Scientist: The target is the heme-degrading monooxygenase HmoA from Streptomycetaceae: MVLEIAAMEIRAGAEDEFTAAYAEVRRSVLTHPGVHEIRLVRGVESTSRFMLLVEWEDVSTHEKFRQSEQFQTWRWTLAPYLAAPSQGEHYRDV

The starting minibinder is: SMLERFLEVLRENPDSPDAPERLRELVREVKRNGGREEQVEVLIAVARRIQKLARKARREGDEKAYEILTELLEILMENFEDVLEEKSDFF

The predicted pose of the binder on its target:
Amino acid sequence: MVLEIAAMEIRAGAEDEFTAAYAEVRRSVLTHPGVHEIRLVRGVESTSRFMLLVEWEDVSTHEKFRQSEQFQTWRWTLAPYLAAPSQGEHYRDV
Amino acid sequence: SMLERFLEVLRENPDSPDAPERLRELVREVKRNGGREEQVEVLIAVARRIQKLARKARREGDEKAYEILTELLEILMENFEDVLEEKSDFF
Repeated sequence: MVLEIAAMEIRAGAEDEFTAAYAEVRRSVLTHPGVHEIRLVRGVESTSRFMLLVEWEDVSTHEKFRQSEQFQTWRWTLAPYLAAPSQGEHYRDV
Repeated sequence: SMLERFLEVLRENPDSPDAPERLRELVREVKRNGGREEQVEVLIAVARRIQKLARKARREGDEKAYEILTELLEILMENFEDVLEEKSDFF
């Protein structure tokens, strides 16, 4: 299993809407094969900063998800809230 | 504003057969006269309303509304891909 971490800057003033939009679409991501967990956390010091944490079975599972209808729904629902481009990277436990 | 008018009409009549053309008119206006920030605002507001109404239509078995709302989502995706590509590494 791998952990994806994506740091995001959300448009100032849109953070609560972003959180609500995430809540509406997160279940569809969890139903995709090989998604083990998804979490969204919000910065305490910087309240417009968020971190998305996704446990994937492997990197290829994430790549397959990006080809799915669930990804299209996720993408066009949430990406407009970003104040800047965001990028995820994959990590393993040490 | 055209956005507020569209959202009000859709809330009142989610199965309106005129909704696709009304959305296309809103899209043409914001693409012609709006900057990227306004395009993002329109995309967010419309997508959220459509998704909420589509979930409700599905739960209630309202096939007419679901078909119209699905068409509206397709219009958004066809016309705002450039905005999404600017954020392309999200997720």

Where is the site?

Colleague: It spans the target's helical residues E17 to E24, R66 and R75 to Y81, with nearby loop and strand residues such as R11, L82 and Q87. Every structure and binding verdict here is computed, not measured.

Scientist: The starting binder has no reliable pose, so its contacts are unknown. Are R48I and F91H likely to strengthen binding?

Colleague: Yes, likely, and this becomes the baseline. I48 rests against target P80 and Y81, rings that plausibly suit a hydrophobic neighbor. H91 makes a backbone hydrogen bond with target H62.

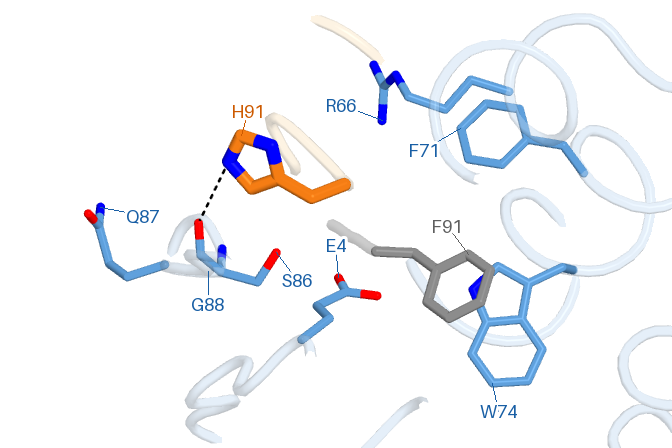
F91H near target R66, W74 and Q87, with the old side chain gray, the new orange and target residues blue. These views use one predicted model apiece and draw its polar contacts as dashes; some don't hold up in repeat predictions, and the text doesn't count them.

Scientist: Next come K87R and H91Q. K87 sits near the target's like-charged R11, and H91 has that backbone bond. Enhancing, neutral or detrimental?

Colleague: Enhancing, as predicted, so both stay. R87 hydrogen-bonds to target L82's backbone, while Q91 keeps its bond and adds packing on target Q87 and G88. Either could help.

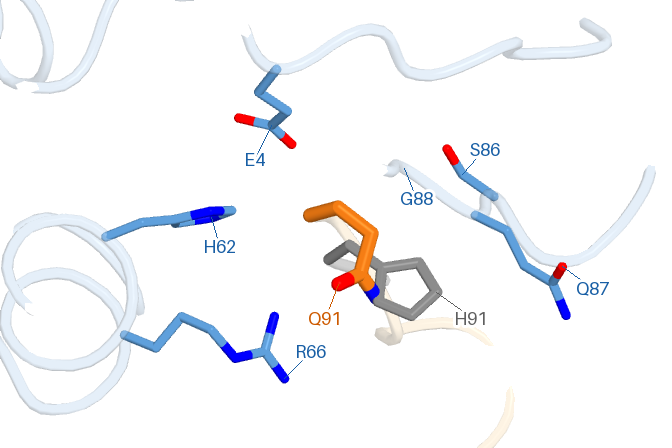
H91Q near target H62, Q87 and G88.

Scientist: K52 lies against target E17, and E81 forms a salt bridge with target R75. How would binding shift with K52R and E81D?

Colleague: It would likely weaken, so the baseline stands. R52 bridges to E17, and D81 keeps R75 while reaching target W76. Losses elsewhere may outweigh that: binder I48 leaves P80 and binder E85 leaves R75.

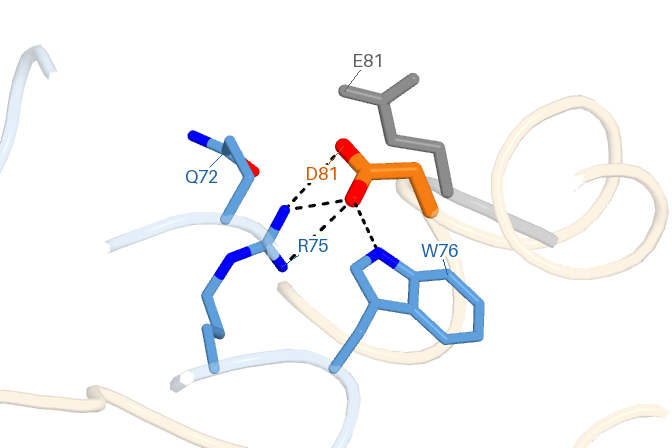
E81D beside target R75 and W76.

Scientist: I44 touches target R11. Q51 packs against and hydrogen-bonds to target T77 and Y81. Would I44Q with Q51E strengthen binding?

Colleague: No, it probably weakens it greatly, leaving no reliable pose. Glutamate lacks glutamine's hydrogen-bond donor for T77's backbone, which may matter, though I44Q could share the blame.

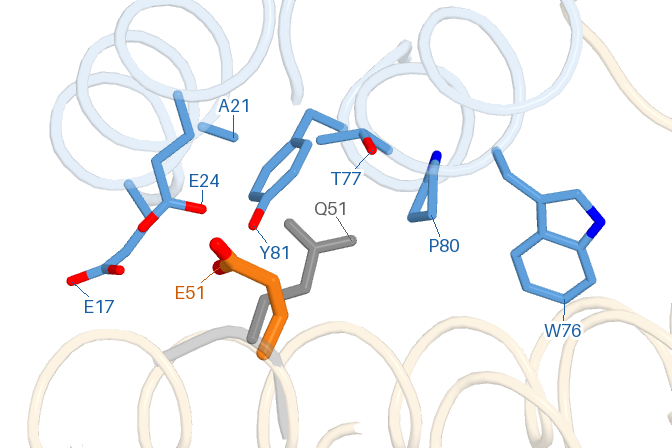
Q51E overlaid on the earlier pose, near target T77 and Y81.

Scientist: I48 contacts target P80 and Y81, and K52 contacts target E17. How would you classify I48M with K52G?

Colleague: Strongly detrimental, by prediction. M48 keeps only Y81, and G52 has no stable contact. Glycine may also loosen the helix.

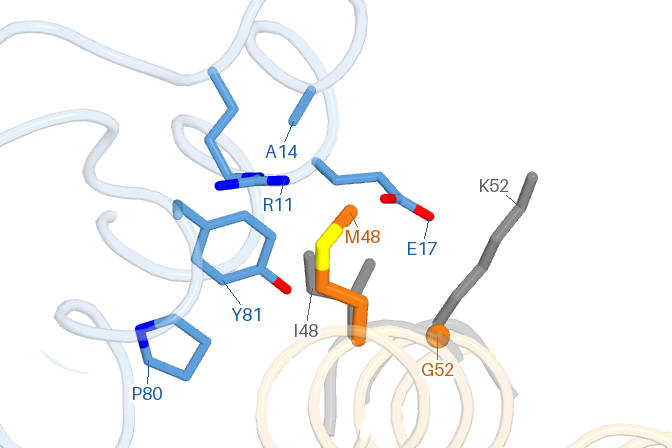
I48M and K52G near target E17, P80 and Y81.

Scientist: I44 meets target R11, and Q91 meets target H62, Q87 and G88. What would I44R and Q91Y do?

Colleague: Binding would likely weaken. R44 bonds to target L82's backbone but puts positive charge beside R11, a possible cost. Y91 adds packing on target E4 and H62 but loses the backbone bond.

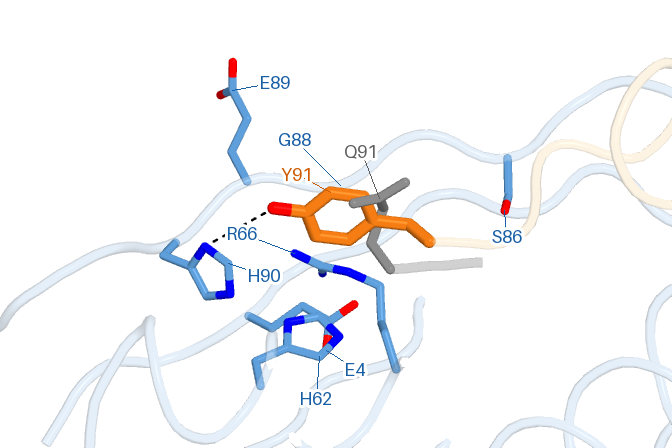
Q91Y near target E4, H62 and G88.

Scientist: L76 grazes target W76, and L84 packs against it. Are L76V and L84Y likely to help?

Colleague: No, predicted binding falls sharply, with no dependable pose. Tyrosine may fit poorly there, and valine is a weaker helix former.

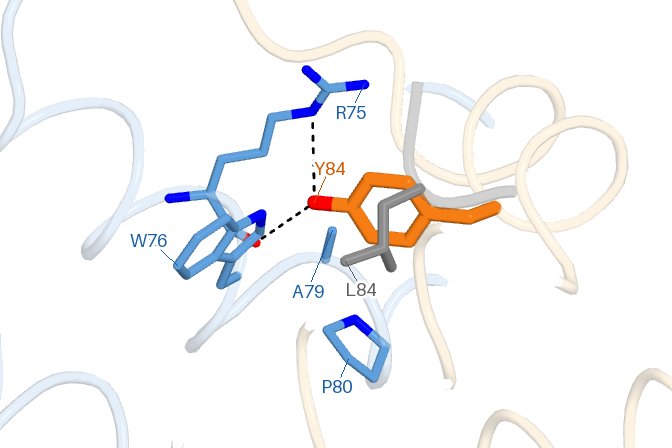
L84Y near target R75, W76 and A79.

Scientist: Now L76R, E85D and R87K. The old residues respectively brush target W76, pair with R75 and bond to L82's backbone. Which class?

Colleague: Detrimental in the model. R76 packs on and bonds to W76, and D85 keeps R75, but K87 only skims target P85. Losing the L82 bond and binder I48's contact with P80 may explain it.

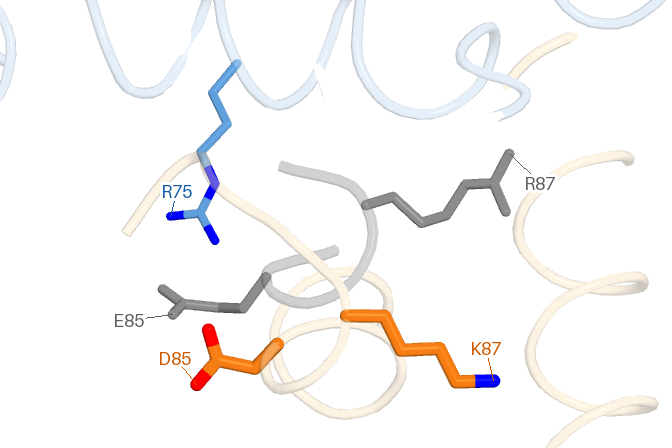
R87K and E85D near target R75, with the old binder overlaid on the new pose.

Scientist: I44 touches target R11, and L84 touches target W76. R55 pairs with target E17 and lies along A20 and E24. How would binding shift with I44W, R55Y and L84M?

Colleague: It would likely weaken greatly, and no trustworthy pose remains. Added bulk at 44 or lost charge at 55 could be responsible. The baseline is still step two's.

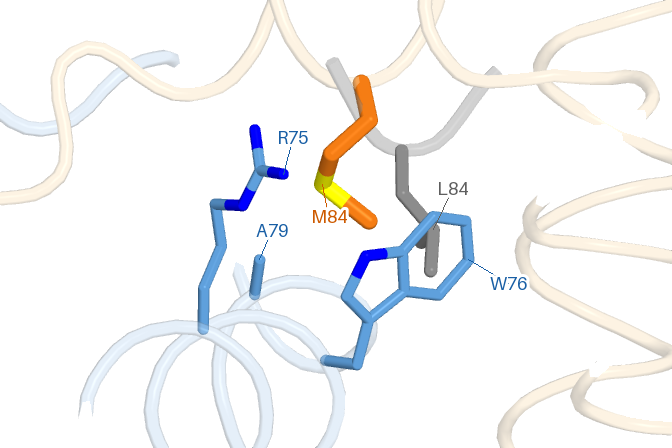
L84M near target R75, W76 and A79.

Scientist: I44 still touches target R11, while E81 and S88 contact target R75. Would I44A, E81D and S88A strengthen binding?

Colleague: Yes, likely by a lot, making a new baseline. A44 touches target R11 and P80, A88 meets A79, and D81 keeps R75 while engaging W76. Binder R55 gains bonds to target E24 and Y81. Smaller side chains may let the helices settle closer, but E81D also appeared in a losing step, so none earns individual credit.

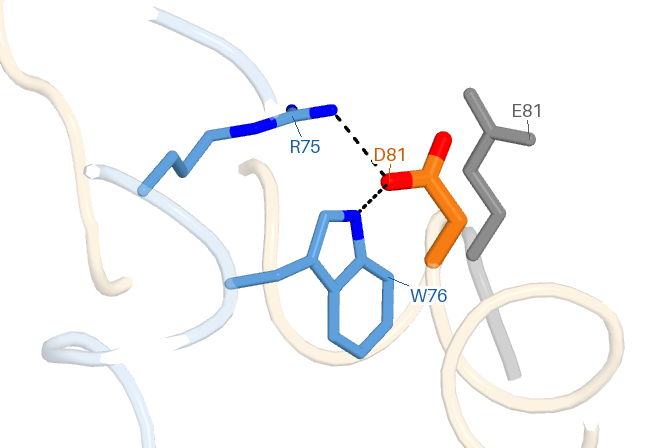
E81D with target R75 and W76.

Scientist: I48 sits on target P80 and Y81, and D81 holds target R75 and W76. Classify I48V with D81L.

Colleague: Predicted to be severely detrimental, without a reliable pose. Valine has less reach, and leucine cannot form the salt bridge. Either might matter.

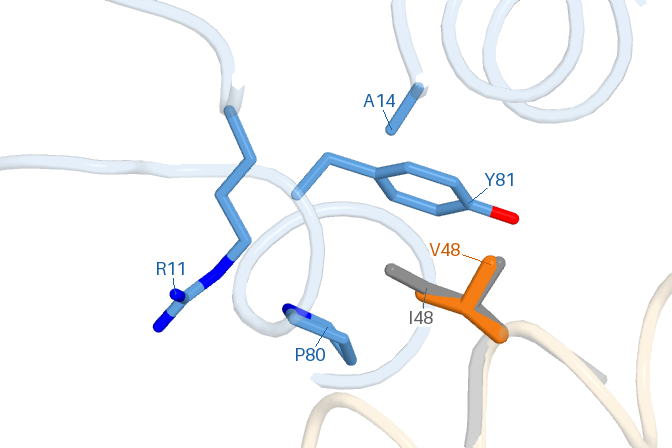
I48V overlaid on the earlier pose, near target P80 and Y81.

Scientist: M77 contacts target W76, and L84 now grazes target A79. F90 nestles among target M8, F71, W74 and R75, with a backbone bond to R66. What about M77S, L84I and F90E?

Colleague: Binding would likely drop steeply. S77 and I84 touch W76, and I84 also meets A79, but E90 contacts only target Q87. A charge probably suits that largely hydrophobic pocket poorly.

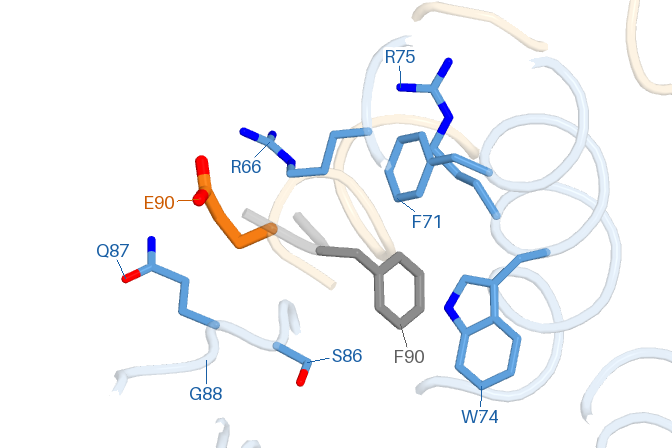
F90E near target F71, W74 and Q87.

Scientist: Q51 bonds to target T77 and Y81, E86 brushes target P85, and F90 occupies that pocket. Are Q51N, E86K and F90L likely to help?

Colleague: No, they probably weaken binding greatly. N51 touches T77 but loses both hydrogen bonds, perhaps being too short, and K86 has no lasting contact. L90 trades target M8 and F71 for L78, A79 and L82, so hydrophobicity alone may not suffice.

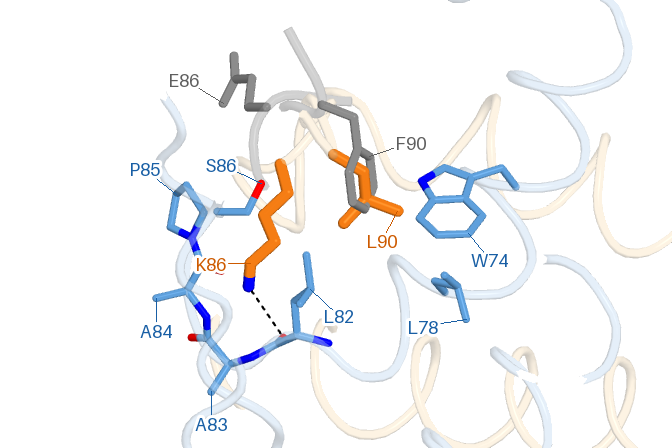
F90L and E86K near target W74, L82 and P85.

Scientist: A44 touches target R11 and P80, and R58 pairs with target E24. How do A44Q and R58H classify?

Colleague: Strongly detrimental, the prediction says. Q44 adds bonds to the target backbone at P80 and L82, but H58 lets go of E24. Binder E41 and D89 also lose their bridges to target R11 and R66, possibly outweighing the gains.

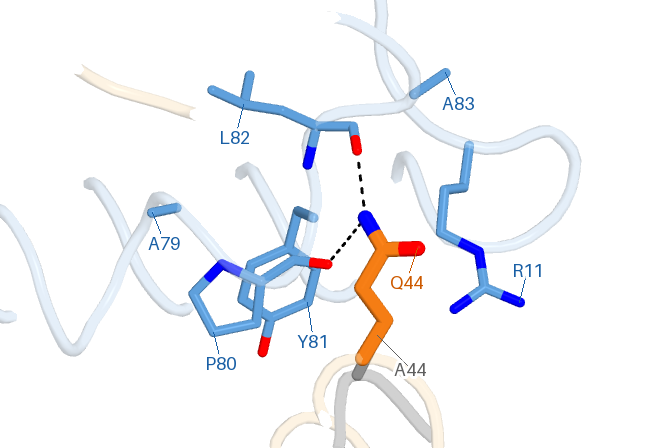
A44Q near target R11, P80 and L82.

Scientist: R55 bridges target E17 and E24 and bonds to Y81. D81 bridges target R75. How would binding shift with R55D and D81V?

Colleague: It would likely weaken drastically, with no credible pose. Aspartate would face two acids, and valine cannot pair with arginine. Step ten's baseline stands.

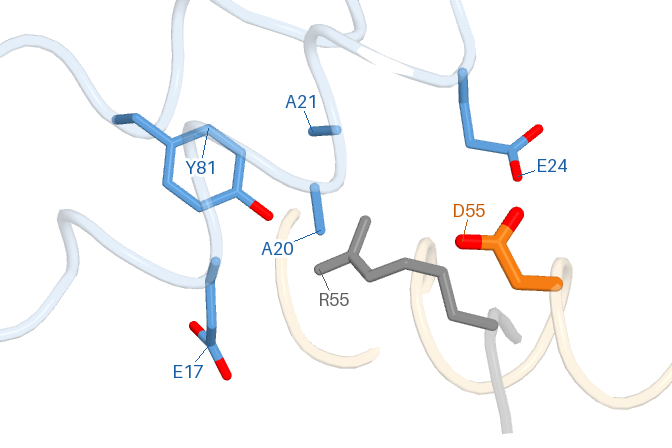
R55D near target E17, E24 and Y81.

Scientist: L73 has no stable target contact. R87 now bonds to the target backbone at A83 and S86, near R11's positive charge. Would L73F and R87I strengthen binding?

Colleague: Yes, likely, and both join the baseline. F73 packs against target W76, and I87 against A79 and L82. Added hydrophobic contact and less repulsion plausibly both contribute.

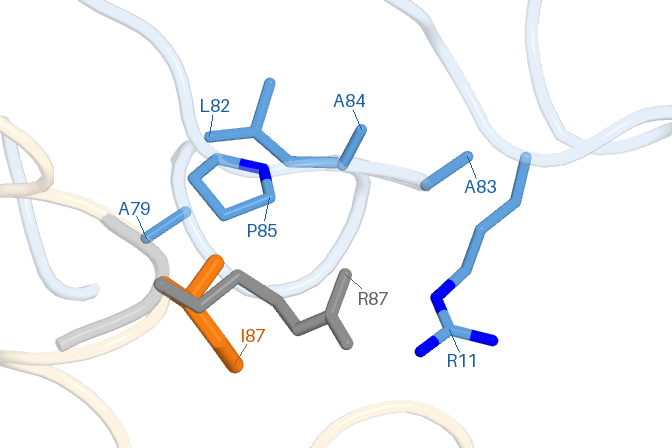
R87I near target R11, A79 and L82.

Scientist: L72 makes no consistent target contact, and D89 pairs with target R66. Classify L72A with D89G.

Colleague: Predicted to be strongly detrimental. A72 stays out of contact, G89 merely skims target S86 and Q87, and binder R55 loses target E24. The missing salt bridges may explain it, though L72 could also support the fold.

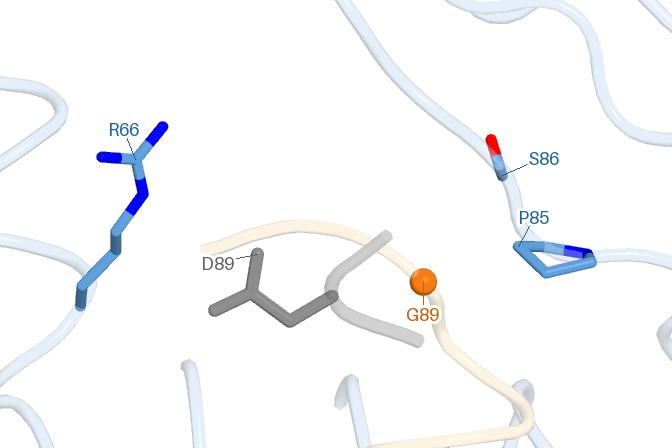
D89G near target R66 and S86.

Scientist: Which design is best overall?

Colleague: Step sixteen's, with a confidently modelled interface and far better predicted binding than the start. It carries I44A, R48I, L73F, E81D, K87I, S88A and F91Q: SMLERFLEVLRENPDSPDAPERLRELVREVKRNGGREEQVEVLAAVAIRIQKLARKARREGDEKAYEILTELFEILMENFDDVLEEIADFQ

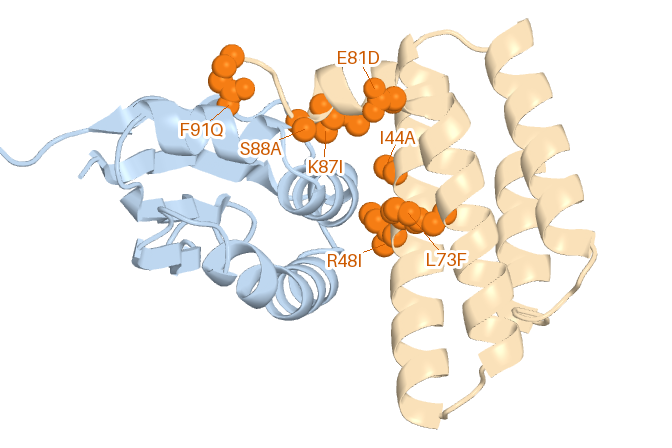
The final complex, target pale blue and binder pale orange, with side chains changed from the start as orange spheres.

Scientist: So what does this target want from a binder?

Colleague: The predictions favor hydrophobic packing flanked by complementary charges, though every step combines mutations, so individual roles are inferred. The binder's third helix offers a small A44 beside target R11, I48 on P80 and Y81, and Q51 bonding to T77's backbone. Its fourth sets F73, M77 and L84 against target W76, and I87 against A79 and L82. Around these, binder R55 and R58 meet the target's acidic E17 and E24 patch, while binder E41, D81 and D89 pair with target R11, R75 and R66.

The predictions argue against larger residues at binder position 44, glycine at 52, replacing I48, Q51 or L84, and removing those paired charges. They also favor keeping F90, although it is not among the final model's contacts.